# Minibinder replacements against a peptidase C39-like domain

The target is a bacterial peptidase C39-like domain-containing protein.

Target sequence: MPDIVLNVPLVGQKTGLDGRPLMQPDPSGRMAQHGWMACWYASACMVSYFYRPGPRLGLPTVWQADAGLTLQAVNSLAMAEGLKTIAKPAAGLTCDTIADLLRRHGPIWAAGTYLDGHPMAGHAIVLTGVQTPFVLYNDPWEPKAKKRPAQWINSHLLNIPNALLVKDQTRS

Starting binder: DNPLVLVMWEVNGKLIRYLRKGDKKKLEEAVEEAVNLLKKYYGGYLSKEIAEKFIKYTSKFLDYIGVNSKKFKKVFRETYKRLQ

The predicted pose of the binder on its target:
Amino acid sequence: MPDIVLNVPLVGQKTGLDGRPLMQPDPSGRMAQHGWMACWYASACMVSYFYRPGPRLGLPTVWQADAGLTLQAVNSLAMAEGLKTIAKPAAGLTCDTIADLLRRHGPIWAAGTYLDGHPMAGHAIVLTGVQTPFVLYNDPWEPKAKKRPAQWINSHLLNIPNALLVKDQTRS
Amino acid sequence: DNPLVLVMWEVNGKLIRYLRKGDKKKLEEAVEEAVNLLKKYYGGYLSKEIAEKFIKYTSKFLDYIGVNSKKFKKVFRETYKRLQ
């Protein structure tokens, strides 16, 4: 499968479009940086922004609380953002299977233990390309474009039905 | 998949929210939820070894985002002991 690189805008979960920290009142009323638990939203934005500025509603009460997205709510995110689940390939996530998926579906929202330095933390990222032997992805945390061997992407993917989301191009 | 990851994903938002607010009662409820979820994934029994591993990784994440992990550890250990 040929390599592929998609030009996916990088969106930070804790920063505004100007790159400055997002600041909101915390529950005590003090101004504090917001978005610590918003990887799910920033990653959905990156998928949407690849195609066009889309609805930015997400799950506004979940975003406002900065409480993270529960596993049960991933389908709700998909519905709100016009995303659909794709199946993990039977051969697993390899450079070839990821390149095929990116070519057919565009950027891929992926949920896994992908937060550097925190091996048990769930985190959402966006797969953006393959430059064999590496998979390219955008991490909303820093935010930063990164690369990892496909084996790492595959082994860190959560084993849940909706760990991989793409734009549902049949909806308009 | 590793039950520690799934339970952290499910409860970390509540833990963070109530640690930030200083709401001890709600923190205890979220911690009790975490203990019960871990028991469910581990066949009805939560060993001390797994409980301490959950504390270790959750505390590392809380420290990383600037949230009071010392209070979380205390409440978790107290709740774990009470629910034995």

All structures and binding effects here are computed predictions, not experimental findings.

## N to D at position 2, W to F at 9, E to S at 10, R to K at 20

Binder N2 touches target M120. In helix 1, E10 meets target T70, R20 grazes W36 and D66, and W9 hydrogen-bonds to the L69 backbone while nestling among L71, A111, G122, H123 and L158.

Compared with the starting design, our first reference, this mutant shows a large predicted loss of affinity. K20 gains a salt bridge to target D66, but F9 loses A111, H123 and the hydrogen bond, plausibly because it is smaller and lacks the indole NH.

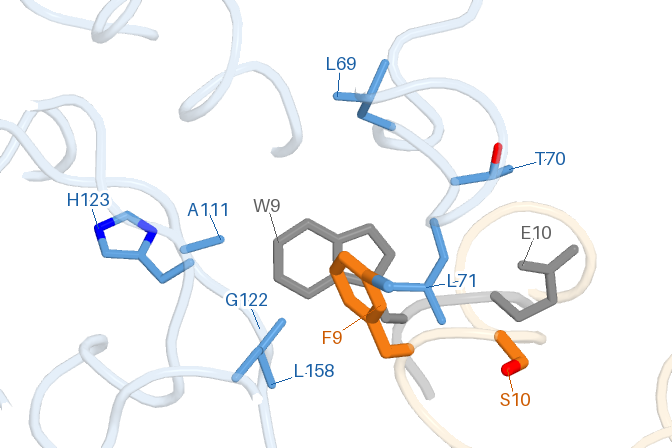
W to F at 9 and E to S at 10 (old side chains gray, new orange), with target L69, L71 and H123 in blue. Here and below, any dashes link polar atoms that lie close in one sampled model; the text counts only contacts that most of the models share.

## D to F at position 1, N to Y at 2, E to D at 10, G to S at 13

In the binder's N-terminal loop, D1 hydrogen-bonds to the target N159 backbone and N2 touches M120. Binder E10 meets target T70, and G13 skims M37 and A67.

This mutant is likely to bind far less avidly than the reference. Y2 takes over the bond to target N159, D10 bonds to the L71 backbone, and S13 meets M37. These contacts do not explain the loss.

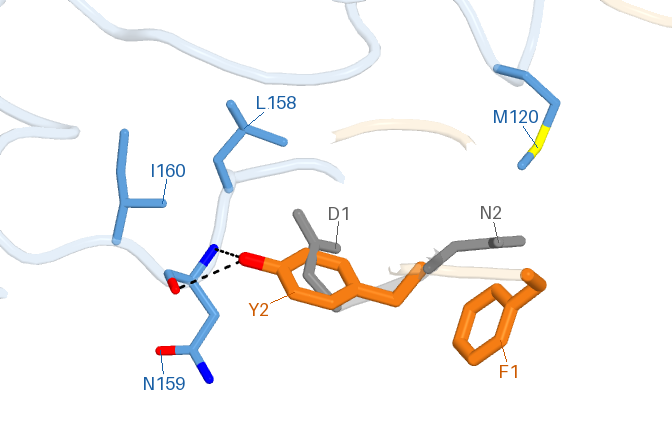
N to Y at 2 and D to F at 1, near target M120, L158 and N159.

## W to Y at position 9, E to Q at 10, R to Q at 20, Y to P at 57

Binder W9 fills the pocket by target L71, E10 meets T70, and R20 grazes W36. In helix 3, Y57 rests against target P119 and M120.

The model says these replacements greatly weaken the interface, and it finds no reliable placement. Tyrosine may fit the pocket poorly, and proline may distort helix 3.

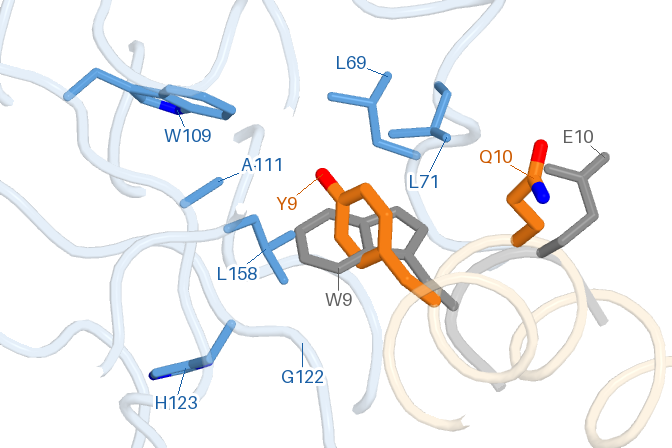
W to Y at 9 and E to Q at 10, near target L69, L71 and H123.

## L to M at position 6, E to Q at 10, K to T at 60, F to M at 61

Binder L6 and E10 touch target L71 and T70, respectively. Binder K60 contacts target H118 and bonds to the G117 backbone, while F61 lies against M37, L115 and A121.

The mutant's predicted hold is much weaker, and its position uncertain. Flexible methionine may substitute poorly for a flat ring at 61.

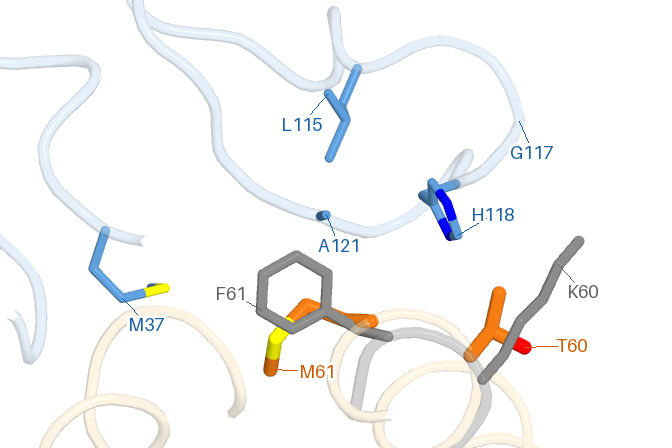
F to M at 61 and K to T at 60, near target M37, L115 and H118.

## N to M at position 2, P to I at 3, M to H at 8, D to E at 63

Binder N2 and M8 both touch target M120, while P3 and D63 have no lasting contact.

The mutant is expected to grip far more loosely than the reference. M2 shifts to target L158 and H8 to A121. Reduced cover of M120 may contribute, but the cause is unclear.

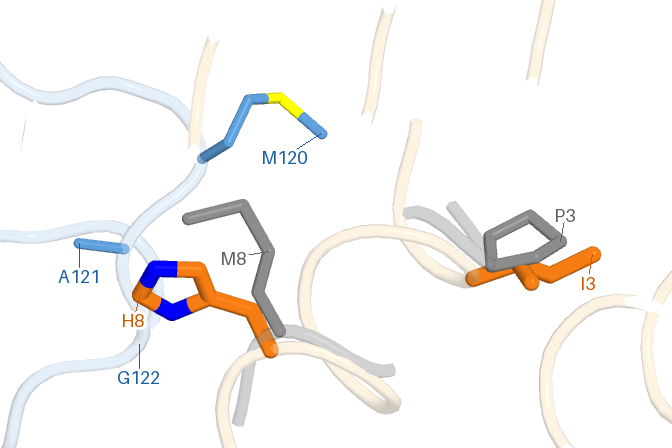
M to H at 8 and P to I at 3, near target M120 and A121.

## N to E at position 2, M to R at 8, W to F at 9

Binder N2 and M8 flank target M120, and W9 bonds to the L69 backbone.

Predicted binding is sharply diminished, with no dependable docking arrangement. Charges beside a nonpolar methionine could compound the loss of the indole.

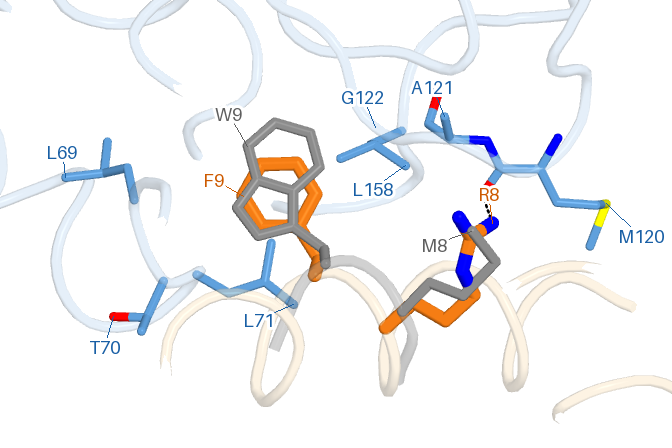
W to F at 9 and M to R at 8, near target L69, L71 and M120.

## R to E at position 17, K to E at 60, F to L at 61, I to N at 65

Binder R17 brushes target A65, and K60 bonds to the G117 backbone. Binder F61 covers target M37 and L115, while I65 meets W36 and W141.

Against the reference, computed affinity drops steeply and the binder cannot be placed reliably. Smaller or more polar side chains probably suit this hydrophobic patch poorly, though both charge reversals could matter too.

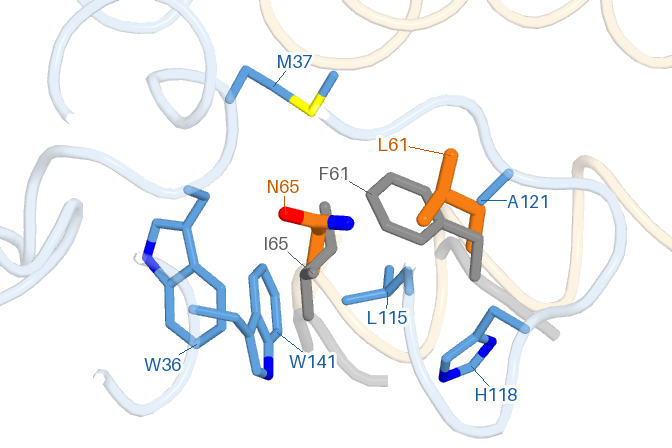
F to L at 61 and I to N at 65, near target W36, M37 and W141.

## L to D at position 4, L to H at 6, G to N at 13, Y to F at 64

Binder L4 touches target M120, L6 touches L71, and G13 skims M37. Binder Y64 contacts target H118 and hydrogen-bonds to W141.

This mutant is likely to bind much less avidly, and its pose is unresolved. Losing nonpolar leucines and the tyrosine hydroxyl could each be costly.

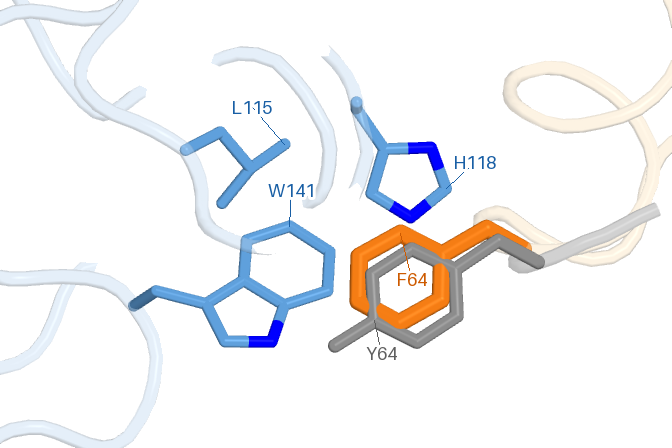
Y to F at 64, near target L115, H118 and W141.

## D to Q at position 1, E to T at 10, G to Y at 13

Binder D1 bonds to the target N159 backbone, E10 meets T70, and G13 lies near M37 and A67.

The model says the interface weakens greatly. Q1 loses the hydrogen bond, T10 only grazes target L71, and Y13 presses against A67 and T70. A bulky ring replacing glycine may prevent close approach.

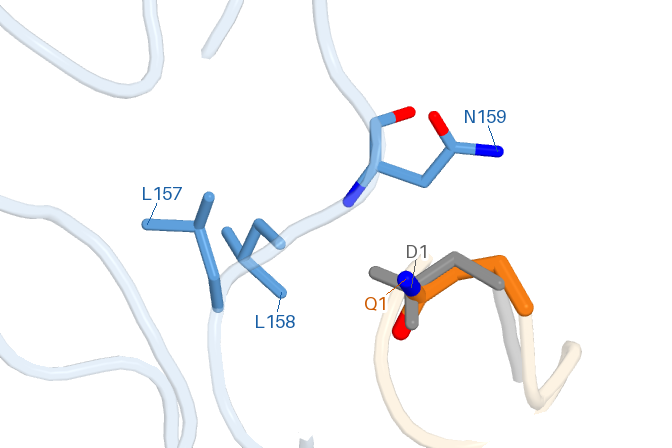
D to Q at 1, near target L157, L158 and N159.

## L to E at position 6, M to S at 8, E to D at 10, F to I at 61

Binder L6, M8 and E10 touch target L71, M120 and T70, respectively, and F61 covers M37 and L115.

The predicted hold is far weaker, with no settled pose. Stripping hydrophobic surface from both contacting helices is a plausible cause.

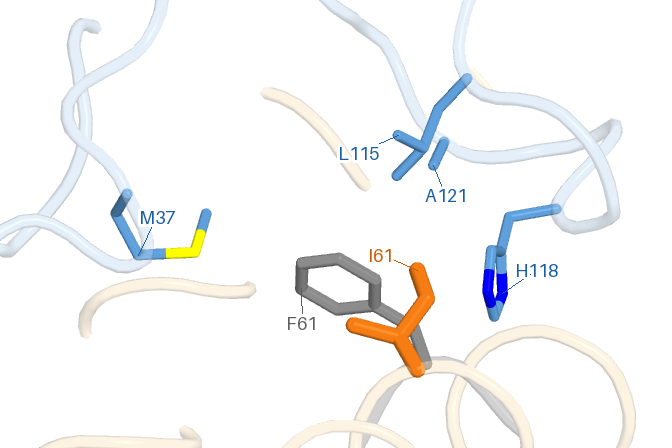
F to I at 61, near target M37, L115 and A121.

## E to P at position 10, K to R at 21, F to M at 61

Binder E10 meets target T70, K21 meets P27, and F61 covers M37 and L115.

The mutant is expected to grip much more loosely, and its placement is doubtful. Proline may disrupt helix 1 beside W9, and the ring at 61 is again missing.

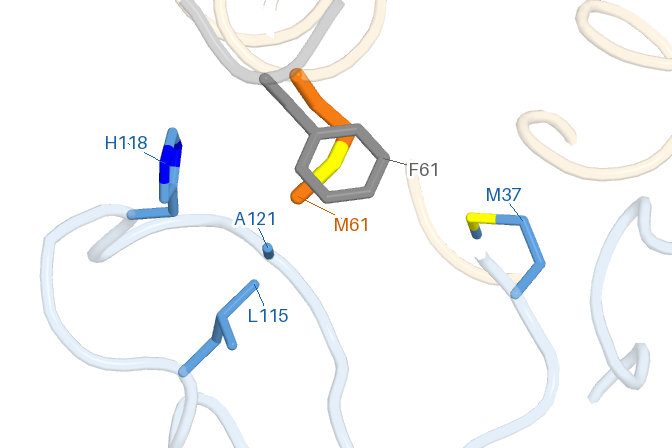
F to M at 61, near target M37, L115 and A121.

## N to R at position 12, I to T at 16, Y to W at 57

Binder N12 grazes target M37, I16 rests on it, and Y57 contacts P119 and M120.

Predicted binding is greatly enhanced, and this mutant becomes the reference. R12 lies against target M37 and hydrogen-bonds to the G122 backbone, T16 eases away from M37, and W57 keeps the tyrosine's partners. Binder R17 also gains a bond to the target A65 backbone. Arginine's reach at 12 may help, but no replacement is tested alone.

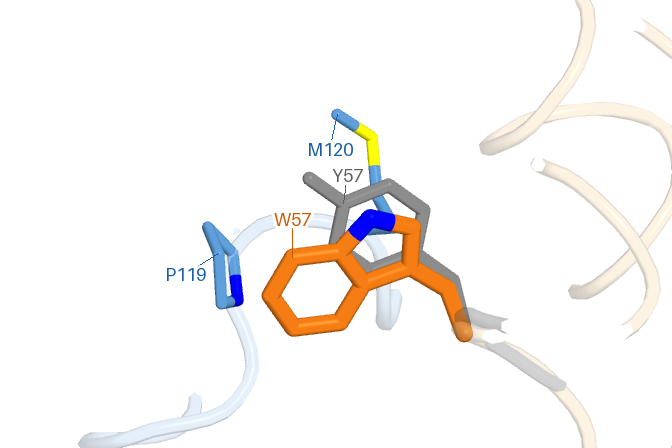
Y to W at 57, near target P119 and M120.

## D to E at position 1, E to D at 10, K to R at 21, W to L at 57

In the new reference, binder D1 bonds to the target N159 backbone, and E10 to that of L71. Binder K21 meets target P27, and W57 contacts P119 and M120.

The mutant shows a predicted gain in affinity and becomes the reference. E1 still touches target N159 without the hydrogen bond, while D10 and R21 keep their main partners. L57 contacts target M120 and H118, making a backbone hydrogen bond with the latter. The smaller leucine may let helix 3 settle against this loop, though its share of the gain is unknown.

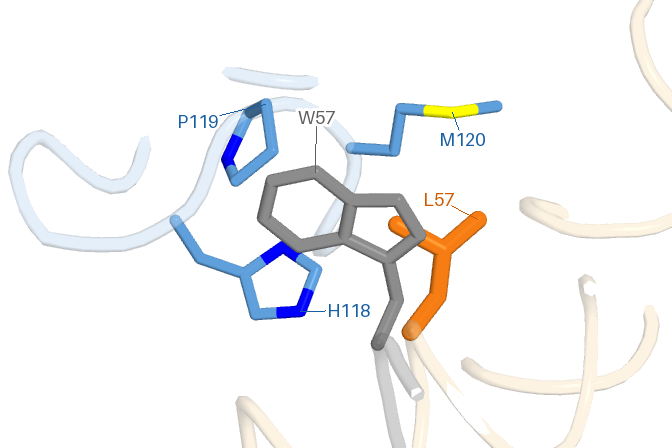
W to L at 57, near target H118, P119 and M120.

## V to F at position 5, W to F at 9, D to S at 10, K to D at 60

Binder V5 sits against target T113 and M120, W9 and D10 bond to the L69 and L71 backbones, and K60 touches H118 and P119.

This mutant is likely to bind far less avidly than the reference, and no convincing pose emerges. Phenylalanine may crowd position 5 while underfilling the pocket at 9.

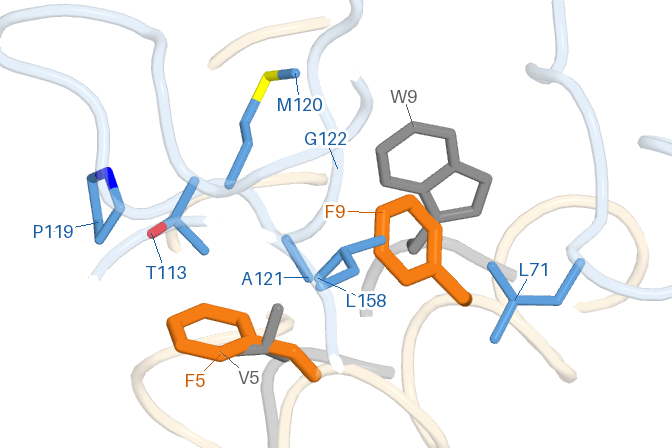
W to F at 9 and V to F at 5, near target L71, T113 and M120.

## L to E at position 6, R to A at 12, R to H at 21, F to D at 61

Binder L6 touches target L71, R12 bonds to the G122 backbone, R21 meets P27, and F61 covers M37 and L115.

The model says the interface weakens severely, leaving the pose undetermined. Carboxylates are probably costly against these nonpolar surfaces, and alanine cannot make arginine's side-chain hydrogen bonds.

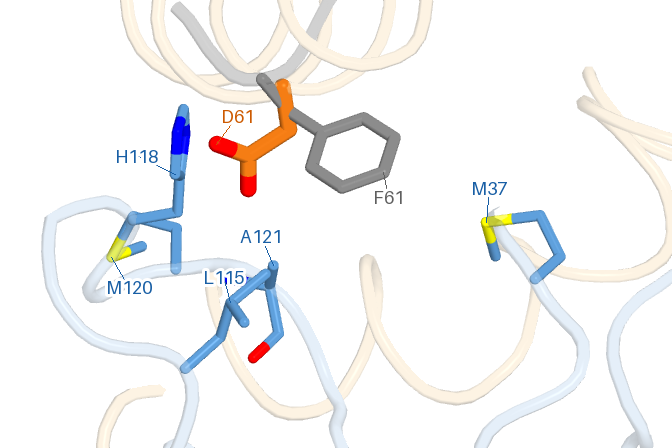
F to D at 61, near target M37, L115 and H118.

## V to Y at position 5, W to H at 9, G to R at 13

Binder V5 contacts target T113 and M120, W9 fills the pocket by L71, and G13 skims M37 and A67.

The predicted hold is much weaker, with no trustworthy placement. Histidine keeps a ring NH but lacks tryptophan's bulk, and the other replacements may crowd the interface.

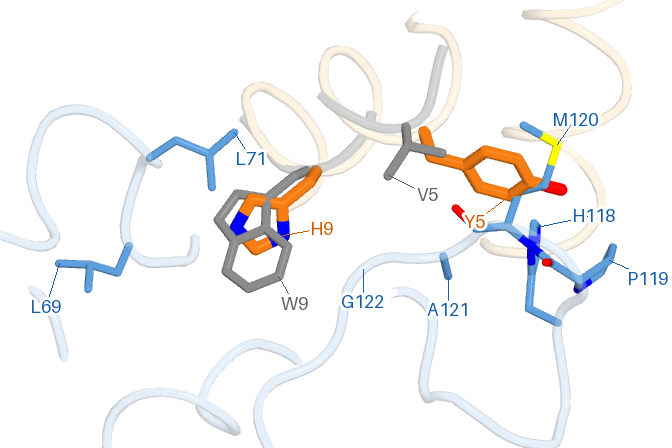
W to H at 9 and V to Y at 5, laid onto the earlier design's pose near target L69, L71 and M120.

## E to D at position 1, L to I at 6, D to I at 10

Binder E1 touches target N159 and L6 touches L71. Binder D10 meets target T70 and bonds to the L71 backbone.

The mutant is expected to grip more loosely than the reference. I6 keeps target L71, but D1 only brushes N159, and I10 only grazes T70 and Q72. Isoleucine's inability to replace the carboxylate's hydrogen bond may explain the decline.

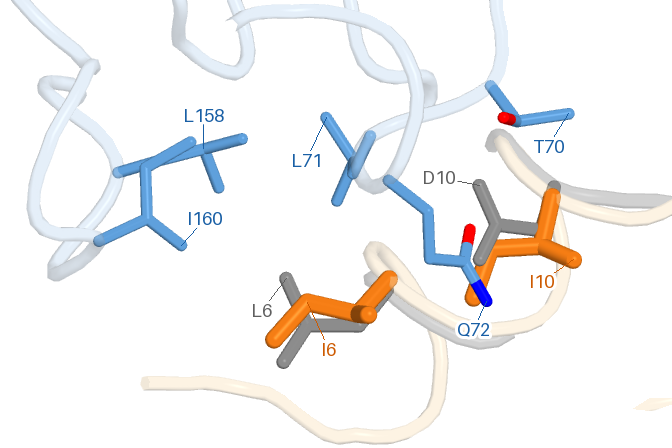
D to I at 10 and L to I at 6, near target T70, L71 and Q72.

## V to Y at position 5, M to I at 8, K to E at 14

Binder V5 contacts target T113 and M120, M8 contacts H118 and A121, and K14 grazes A67.

Predicted binding is greatly diminished. Y5 loses target M120 and I8 loses H118. Binder E1 and N2 also lose their contacts, and L57 its hydrogen bond, suggesting that the larger ring shifts the binder.

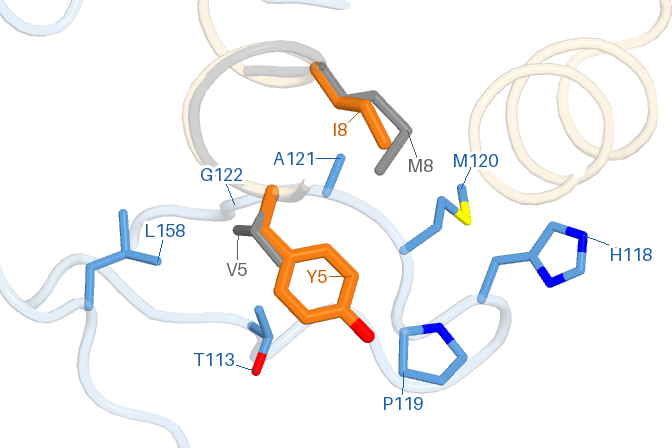
V to Y at 5 and M to I at 8, near target T113, H118 and M120.

## What this target wants from a binder

The best design carries E1, D10, R12, T16, R21 and L57. It has a confidently modelled interface and is predicted to bind far better than the start.

Final binder: ENPLVLVMWDVRGKLTRYLRRGDKKKLEEAVEEAVNLLKKYYGGYLSKEIAEKFIKLTSKFLDYIGVNSKKFKKVFRETYKRLQ

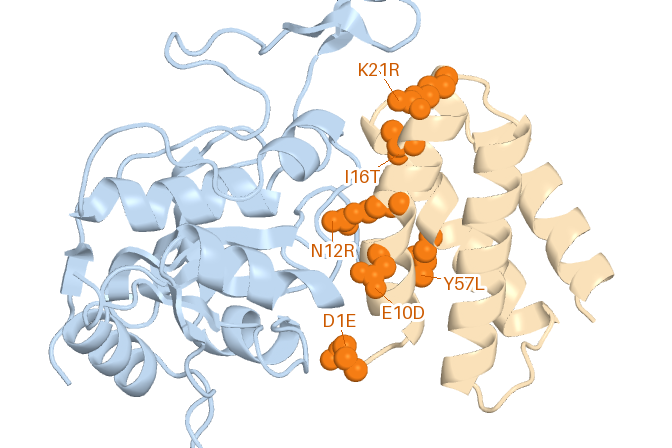
The final complex, with the target pale blue, the binder pale orange and side chains that differ from the start as orange spheres.

Because replacements always come in groups, preferences at single positions are inferences. In helix 1, the predictions favor W9, whose indole fills the pocket by target L71 and bonds to the L69 backbone. Around it they favor compact V5, nonpolar L6 and M8, an acidic residue at 10 for the target L71 backbone, a long hydrogen-bond donor at 12 for G122, and glycine at 13.

In helix 3, they favor a hydrophobic residue at 57 beside target M120, with leucine sufficient, and K60 alongside H118. They also favor aromatic F61 against target M37 and L115, Y64 bonding to W141, and nonpolar I65 against W36 and W141.

The predictions argue against smaller rings at 9, large rings at 5, larger residues at 13, losing the ring at 61, charges on the nonpolar contacts, and prolines in the middle of the contacting helices.